Reshaping a nanobody against an Acrocarpospora antibiotic biosynthesis monooxygenase

The surface this nanobody covers on the antibiotic biosynthesis monooxygenase from Acrocarpospora is made of helices, a loop and an adjoining strand, with nonpolar patches set among charged side chains. All the structures and binding effects described here come from computation, and none has been measured.

Target sequence: MPNIGLIARIEAKPEYAEQVAKLLRDAVALAHEEDFTVHWYAFRESETTFGLFDTFNNEDGRTSHMEGKIARALLGAADTMLAEPPDIRPVDLLGTK

Starting nanobody sequence: QVQLQESGGGLVQAGGSLRLSCTVSGRTDSIFIMGWFRQAAGKGREFVAAMYLPIGATYHTDSVKGRFTISKDSAKNTMYLQMNSLKPEDTAVYYCAHKSGPGGSSRSEGNYNWGQGTQVTVSS

Modelled complex:
Amino acid sequence: MPNIGLIARIEAKPEYAEQVAKLLRDAVALAHEEDFTVHWYAFRESETTFGLFDTFNNEDGRTSHMEGKIARALLGAADTMLAEPPDIRPVDLLGTK
Amino acid sequence: QVQLQESGGGLVQAGGSLRLSCTVSGRTDSIFIMGWFRQAAGKGREFVAAMYLPIGATYHTDSVKGRFTISKDSAKNTMYLQMNSLKPEDTAVYYCAHKSGPGGSSRSEGNYNWGQGTQVTVSS
């Protein structure tokens, strides 16, 4: 059962909104490669606002995710495609189903 | 716990340079983001630059791109903000900040934990 997670808020520049959506949609395959990432959700809140919610069994898994291909792709695109720096917040899980 | 100590502020002429330092101690392996914010008199804090750890990817706000560079010396546990081509509008108190794992107590806004700040004044 996962104990911890990451919540990310991603604000795209309007002209890159569909490219950010595609980047996140394409990242599903990369998430499947990450044995240390238990759950991975990418979602869209509005035309330009997106989010990620990821869960891990321990801090090593969370660190491995932040070294992984998804994190590198998103952070590498941030300067070009995002209107704000990605807001990434660690969380403790209080419960899961 | 993570402790932050800023230094390197001061008075400089427009067009000049300063390098701000932020020495970090405590549980530095729990830090996901290090950054710099600034606050001009009578204004709110605004984002300047961030570094996402462990890979070291950086993000700079548009008004400082090409002039300011965030960097890190892991051996000294020190983050830097190199500020070149300074303008009077860069005058502010500059704050080093970090995000770390949950349960870190300290003052924060948007889950950042802030240092004391260092004044940078750019004369015209």
């Amino acid at each position: 059962m996962p104990n911890i997670g990451l919540i990310a808020r991603i604000e795209a520049k309007p002209e890159y909104a569909e490219q950010v959506a595609k980047l996140l949609r394409d990242a599903v395959a990369l998430a499947h490669e990450e044995d240390f990432t238990v759950h991975w959700y990418a979602f869209r809140e509005s035309e330009t606002t997106f989010g990620l919610f990821d869960t891990f069994n321990n801090e090593d898994g969370r660190t491995s995710h932040m070294e992984g291909k998804i994190a590198r792709a998103l952070l590498g695109a941030a300067d070009t495609m995002l209107a704000e720096p990605p807001d990434i917040r660690p969380v403790d899980l209080l419960g899961t189903k | 716990q993570v402790q932050l100590q800023e230094s390197g502020g001061g008075l400089v002429q427009a067009g000049g340079s300063l390098r701000l330092s932020c020495t970090v101690s405590g549980r530095t392996d729990s830090i996901f983001i290090m950054g710099w914010f600034r606050q001009a008199a009578g204004k709110g804090r605004e984002f300047v630059a961030a570094m996402y750890l462990p890979i070291g990817a950086t993000y700079h706000t548009d008004s400082v791109k090409g002039r300011f560079t965030i960097s890190k010396d892991s051996a000294k546990n020190t983050m830097y903000l190199q500020m070149n081509s300074l303008k009077p509008e860069d005058t502010a108190v500059y704050y080093c900040a970090h995000k770390s794992g949950p349960g870190g107590s300290s003052r924060s806004e948007g889950n950042y934990n802030w240092g004391q700040g260092t004044q940078v004044t750019v004369s015209s």

Residues are numbered sequentially along each chain, not by an antibody scheme. At the start, the binder's CDR2 lies across the target's helical residues M66, L75 and D79 and the loop around P85, while CDR3 reaches the strand from D87 to P90. Each step makes a substitution in the binder and compares the result with the template, meaning the best design so far.

1. Y52->T, in CDR2, is expected to hurt binding. The tyrosine rests against target L75, P86 and I88 and hydrogen-bonds to the P86 backbone, whereas the threonine variant cannot be placed reliably on the target. Threonine also has a hydroxyl, but is probably too short to span these residues. The template keeps Y52.

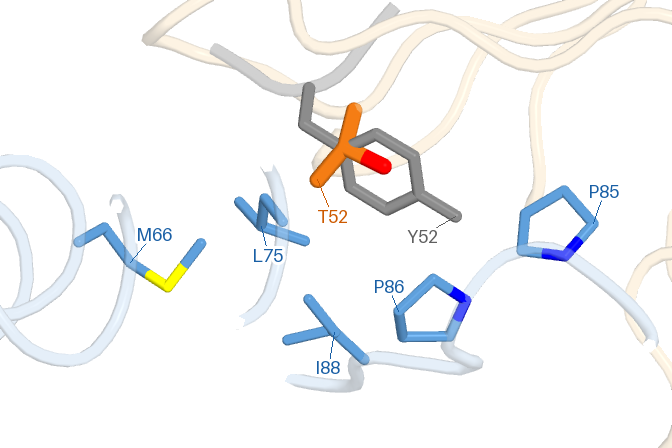
Y52->T near target L75, P86 and I88, with the old side chain in gray, the new one in orange and target residues in blue. Each close-up shows one of several predicted models, with close polar atoms joined by dashes; some don't hold up in repeat predictions, and the text doesn't count them.

2. P102->R, in CDR3, is predicted to be damaging. Proline sits against target P90, V91 and D92, and with arginine no dependable binding mode emerges. A positive charge might seem a match for D92, but the target's R62 and R89 are also nearby and may repel it. Proline stays.

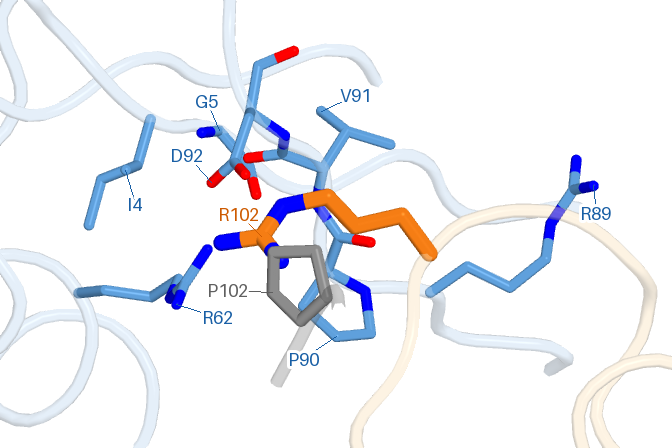
P102->R, with the variant laid onto the template's pose, near target R62, R89, P90 and D92.

3. With Y59->M, in CDR2, the modelled interaction gets weaker. Y59 lies against target A78, D79, E84 and P85 and hydrogen-bonds to the backbone of L82. The methionine variant has no well-defined position on the target, plausibly because a flexible, nonpolar chain supplies neither the flat ring nor the hydroxyl. The substitution is dropped.

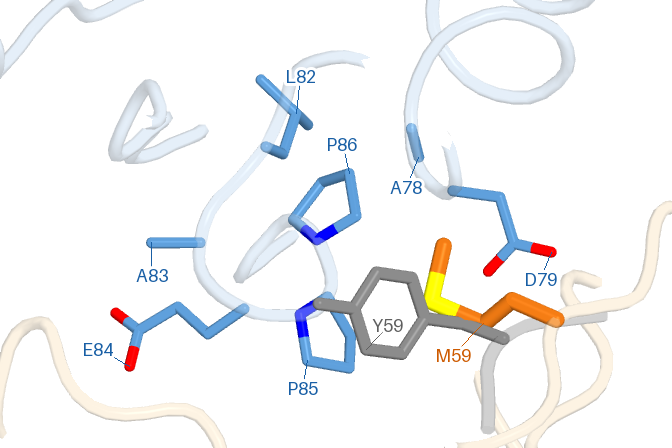
Y59->M beside target A78, D79, L82, E84 and P85.

4. Y59->W is predicted to be harmful. Tryptophan is aromatic too, yet it leaves the complex uncertain. Its larger ring carries a hydrogen-bond donor in a different place and may be unable to reach the target's L82 backbone as tyrosine does. Y59 remains.

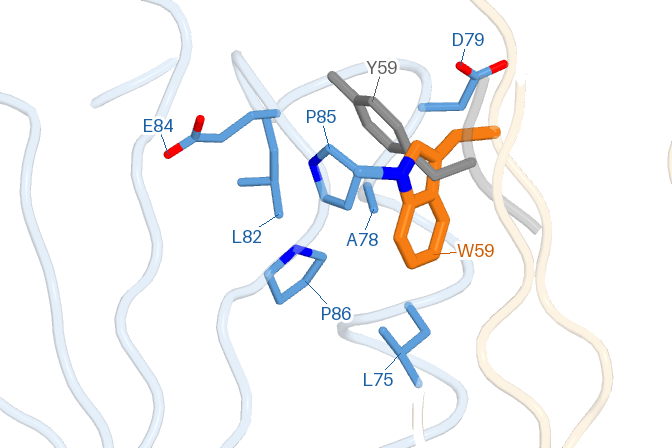
Y59->W beside target L75, D79, L82 and P85.

5. P102->Y is expected to help. The binder shifts, and the new ring keeps proline's contact with target P90 while exchanging V91 and D92 for L6, R62, M66 and I88. Binder H60 gains a hydrogen bond to target D79, although binder F32 leaves R62 and P54 leaves M66. A large, uncharged ring seems to suit this mostly nonpolar patch between helix and strand better than proline or arginine. This variant becomes the template.

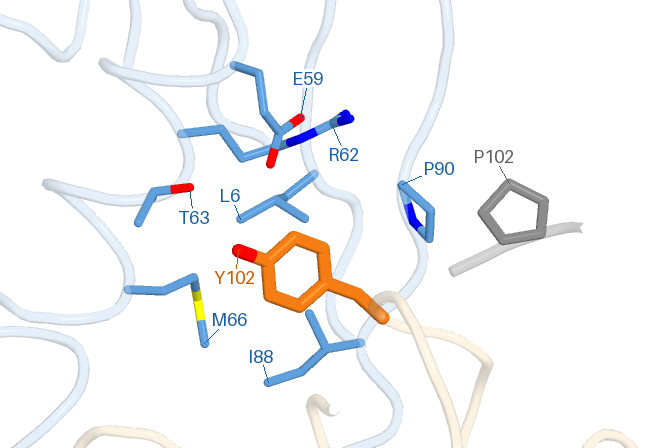
P102->Y, with the old binder laid onto the new pose, among target L6, R62, M66, I88 and P90.

6. R107->A, in CDR3, is predicted to be highly advantageous. Both side chains touch target P85, and elsewhere binder I55 loses its contact with target E67, so the contacts do not explain the gain. Perhaps alanine provides the useful packing without the cost of confining a long, charged side chain. A107 joins Y102 in the template.

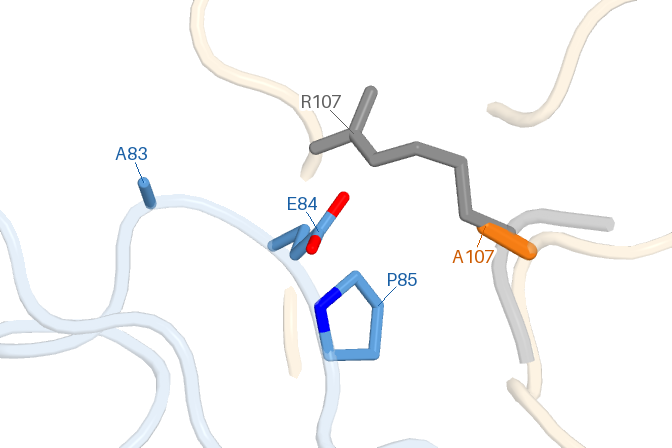
R107->A next to target A83, E84 and P85.

7. G104->R, in CDR3, makes the modelled interaction much weaker. The glycine backbone hydrogen-bonds to the backbone of target I88, but arginine makes no lasting contact. The binder moves: Y102 loses target L6 and R62, and H60 loses D79, while F32 picks up P90 and Y52 picks up P86. Having no side chain probably lets glycine approach the strand closely. It is retained.

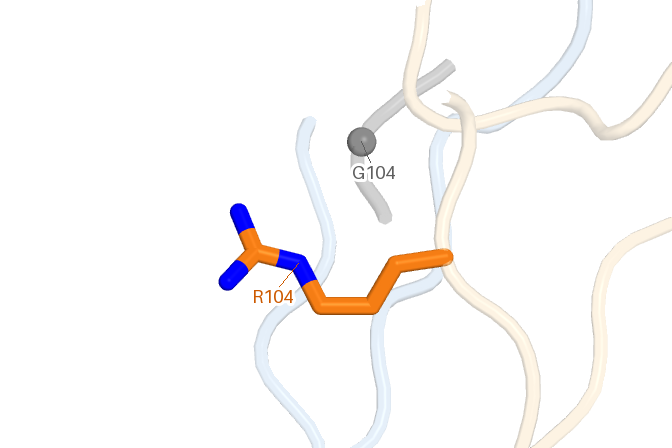
G104->R, with the old binder laid onto the new pose and no target residue close enough to draw.

8. Y59->R is expected to hurt severely. In this template the tyrosine hydrogen-bonds to the target backbone at L82, A83 and E84, and the arginine variant yields no trustworthy complex. Although target D79 and E84 are acidic, an opposite charge apparently cannot replace the ring's fit against this loop. The template is unchanged.

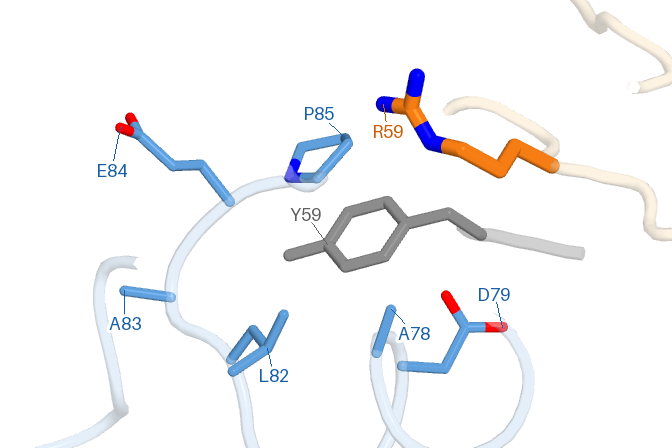
Y59->R beside target D79, L82, A83, E84 and P85.

9. Y59->F is predicted to be very damaging. Phenylalanine still lies against target A78, D79, E84 and P85 and also touches L82, but the hydrogen bonds to the loop backbone vanish. The binder shifts, gaining and losing contacts elsewhere much as in step 7. Only the hydroxyl has been removed, which suggests that it anchors the binder and that packing alone is insufficient. Tyrosine is kept.

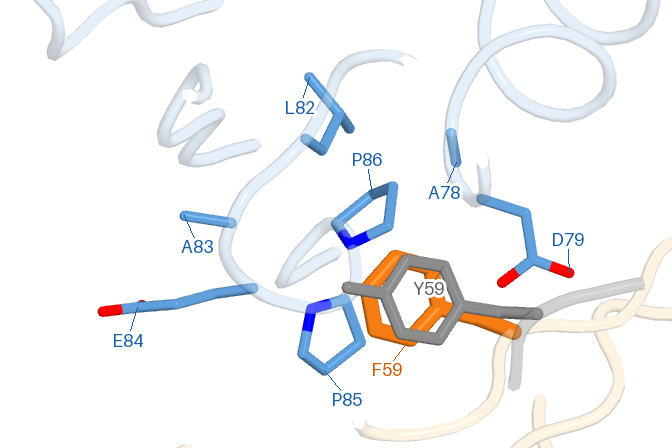
Y59->F beside target A78, D79, L82, E84 and P85.

10. G104->I is predicted to be very harmful. The backbone hydrogen bond to target I88 disappears, isoleucine finds no stable partner, and binder A107 comes away from target P85. Since a nonpolar residue fares poorly just as a charged one does, the likely problem is bulk or reduced backbone freedom. G104 stays.

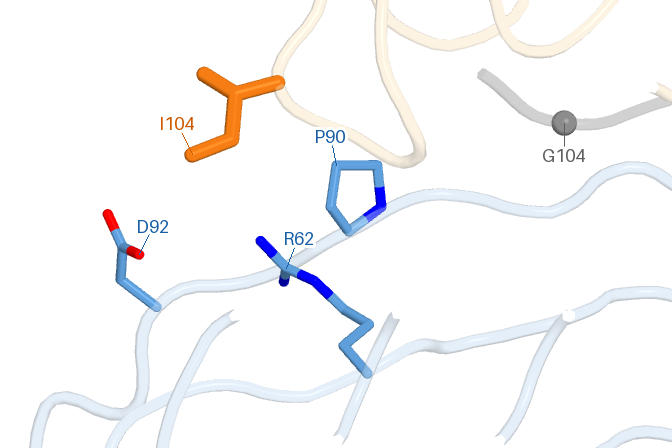
G104->I, with the old binder laid onto the new pose, shown with target R62, P90 and D92.

11. After S105->G, in CDR3, the modelled interaction is far weaker. Serine rests on target D87, and glycine does not hold that contact. As the binder shifts, Y59 loses its hydrogen bonds to target A83 and E84, and H60 its bond to D79. Contacts gained by binder F32, I33 and Y52 evidently do not compensate. A further glycine may leave CDR3 too loose, and the template keeps serine.

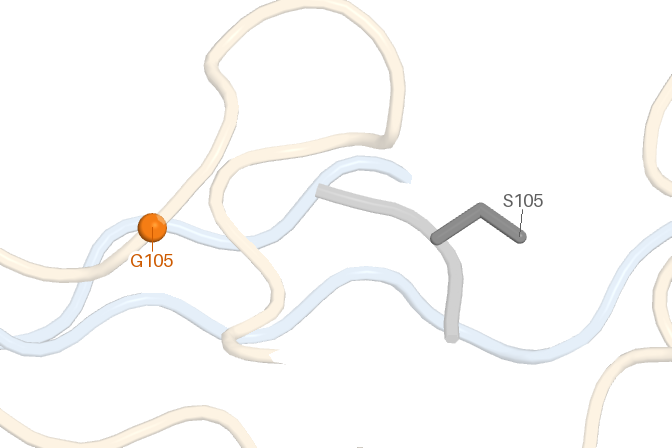
S105->G, with the old binder laid onto the new pose and no target residue near enough to show.

12. Y52->N is expected to hurt a great deal. By now the tyrosine's only steady partner is target L75, yet with asparagine the binder has no convincing placement. Together with the threonine result, this suggests that a small polar side chain cannot replace the ring over this leucine. Y52 is preserved.

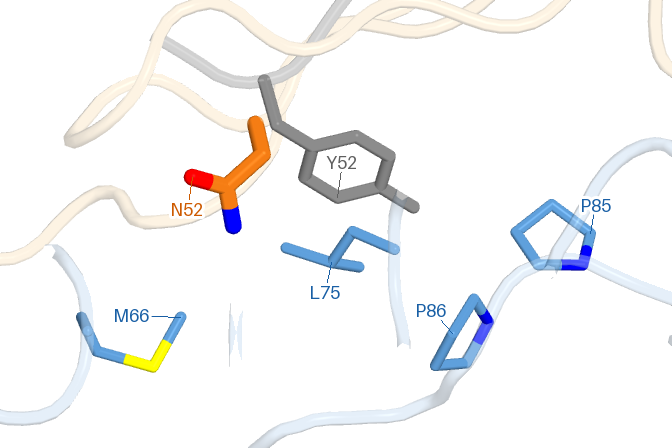
Y52->N near target M66, L75, P85 and P86.

13. A57->G, in CDR2, is predicted to be helpful. Alanine presses on target L75, while glycine merely grazes L75 and G76. In exchange, binder T58 gains a hydrogen bond to target D79, and Y59 gains packing against L82. Removing the methyl group may let CDR2 settle more closely along the helix. G57 is carried into the template.

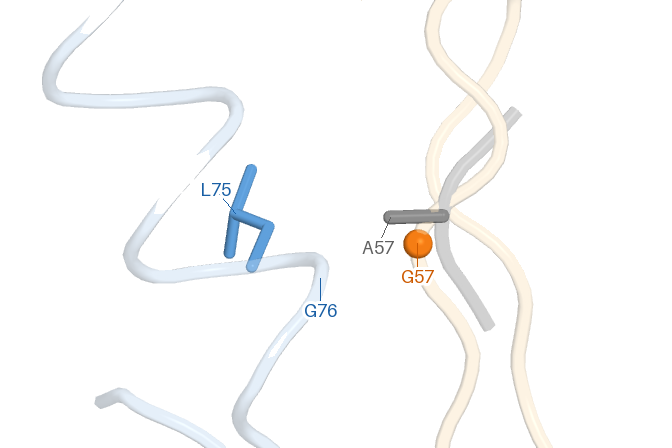
A57->G facing target L75 and G76.

14. G104->R, now on the template containing G57, is predicted to be strongly damaging. Glycine's backbone still pairs with target I88, whereas the arginine variant has no reliable binding mode. The change in CDR2 does not appear to make a side chain here any more acceptable, so glycine remains.

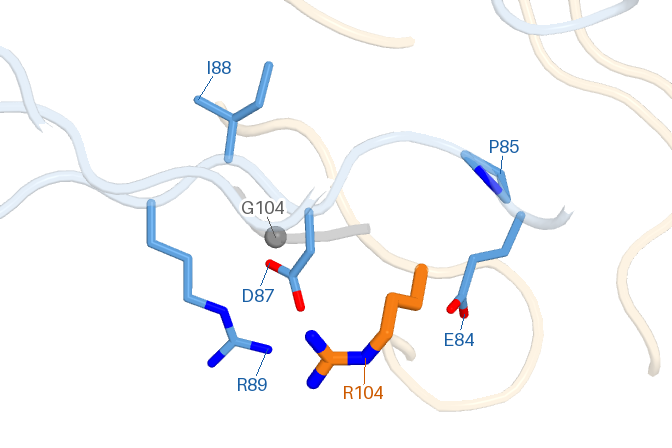
G104->R, with the variant laid onto the template's pose, near target P85, D87, I88 and R89.

15. G103->Y, in CDR3, is expected to hurt badly. Glycine only brushes target I88, and the much larger tyrosine does little more, skimming I88 and P90. Meanwhile binder I31 loses target M66 and E67, and Y102 loses a hydrogen bond to target E59. The ring seems to disturb its neighbors without finding a site of its own, and it is not adopted.

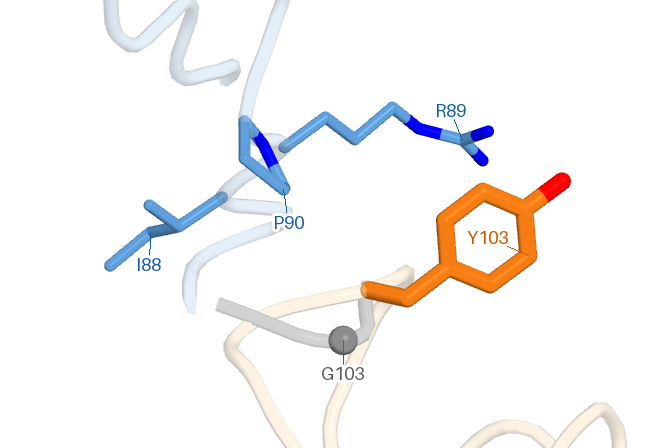
G103->Y near target I88, R89 and P90.

16. With G104->T, the modelled interaction weakens sharply. The backbone bond to target I88 is lost, and threonine makes no persistent contact. The binder shifts, with I31 leaving target M66 and E67 and T58 losing D79, while F32 gains P90 and Y52 gains P86. Even a modest side chain seems incompatible with this approach to the strand. The template keeps G104.

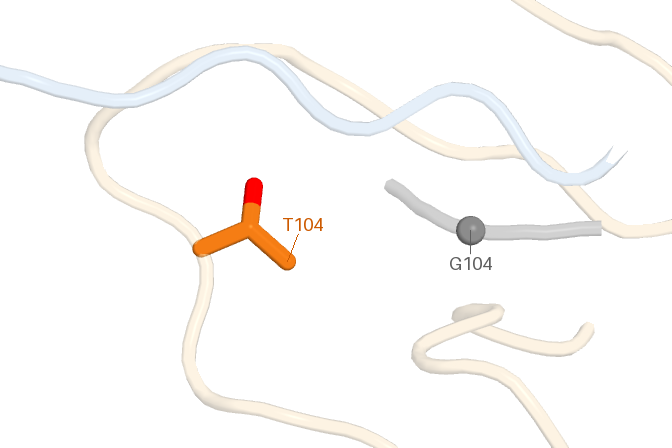
G104->T, with the old binder laid onto the new pose and no target residue within drawing range.

The best design is the template from step 13, which combines P102->Y, R107->A and A57->G. It has a confidently modelled interface and is predicted to bind far better than the starting nanobody.

Final sequence: QVQLQESGGGLVQAGGSLRLSCTVSGRTDSIFIMGWFRQAAGKGREFVAAMYLPIGGTYHTDSVKGRFTISKDSAKNTMYLQMNSLKPEDTAVYYCAHKSGYGGSSASEGNYNWGQGTQVTVSS

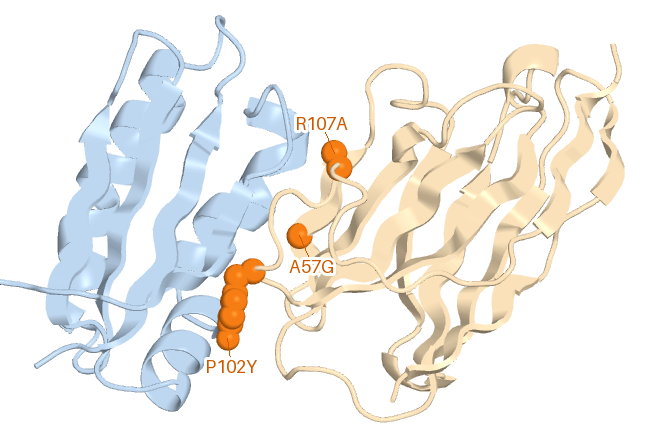
The whole final complex, with the target in pale blue, the binder in pale orange and the side chains that differ from the start as orange spheres.

Against this target, the predictions favor tyrosine at three binder positions. Y59 packs between the helix and loop and hydrogen-bonds to the target backbone from L82 to E84, Y52 covers target L75, and Y102 occupies the patch formed by L6, R62, M66, I88 and P90. Binder T58, H60 and K65 add polar contacts with target D79, though none of them was varied.

Around these anchors, the predictions favor small residues: glycine at 57 by the helix, glycine at 103 and 104 where CDR3 meets I88, serine at 105 against D87, and alanine at 107 on P85. They argue against removing the Y59 hydroxyl, replacing Y52 with a small polar residue, adding bulk at 103 or 104, or trimming S105 to glycine. Despite the acidic residues on this surface, arginine is also disfavored at 59, 102, 104 and 107.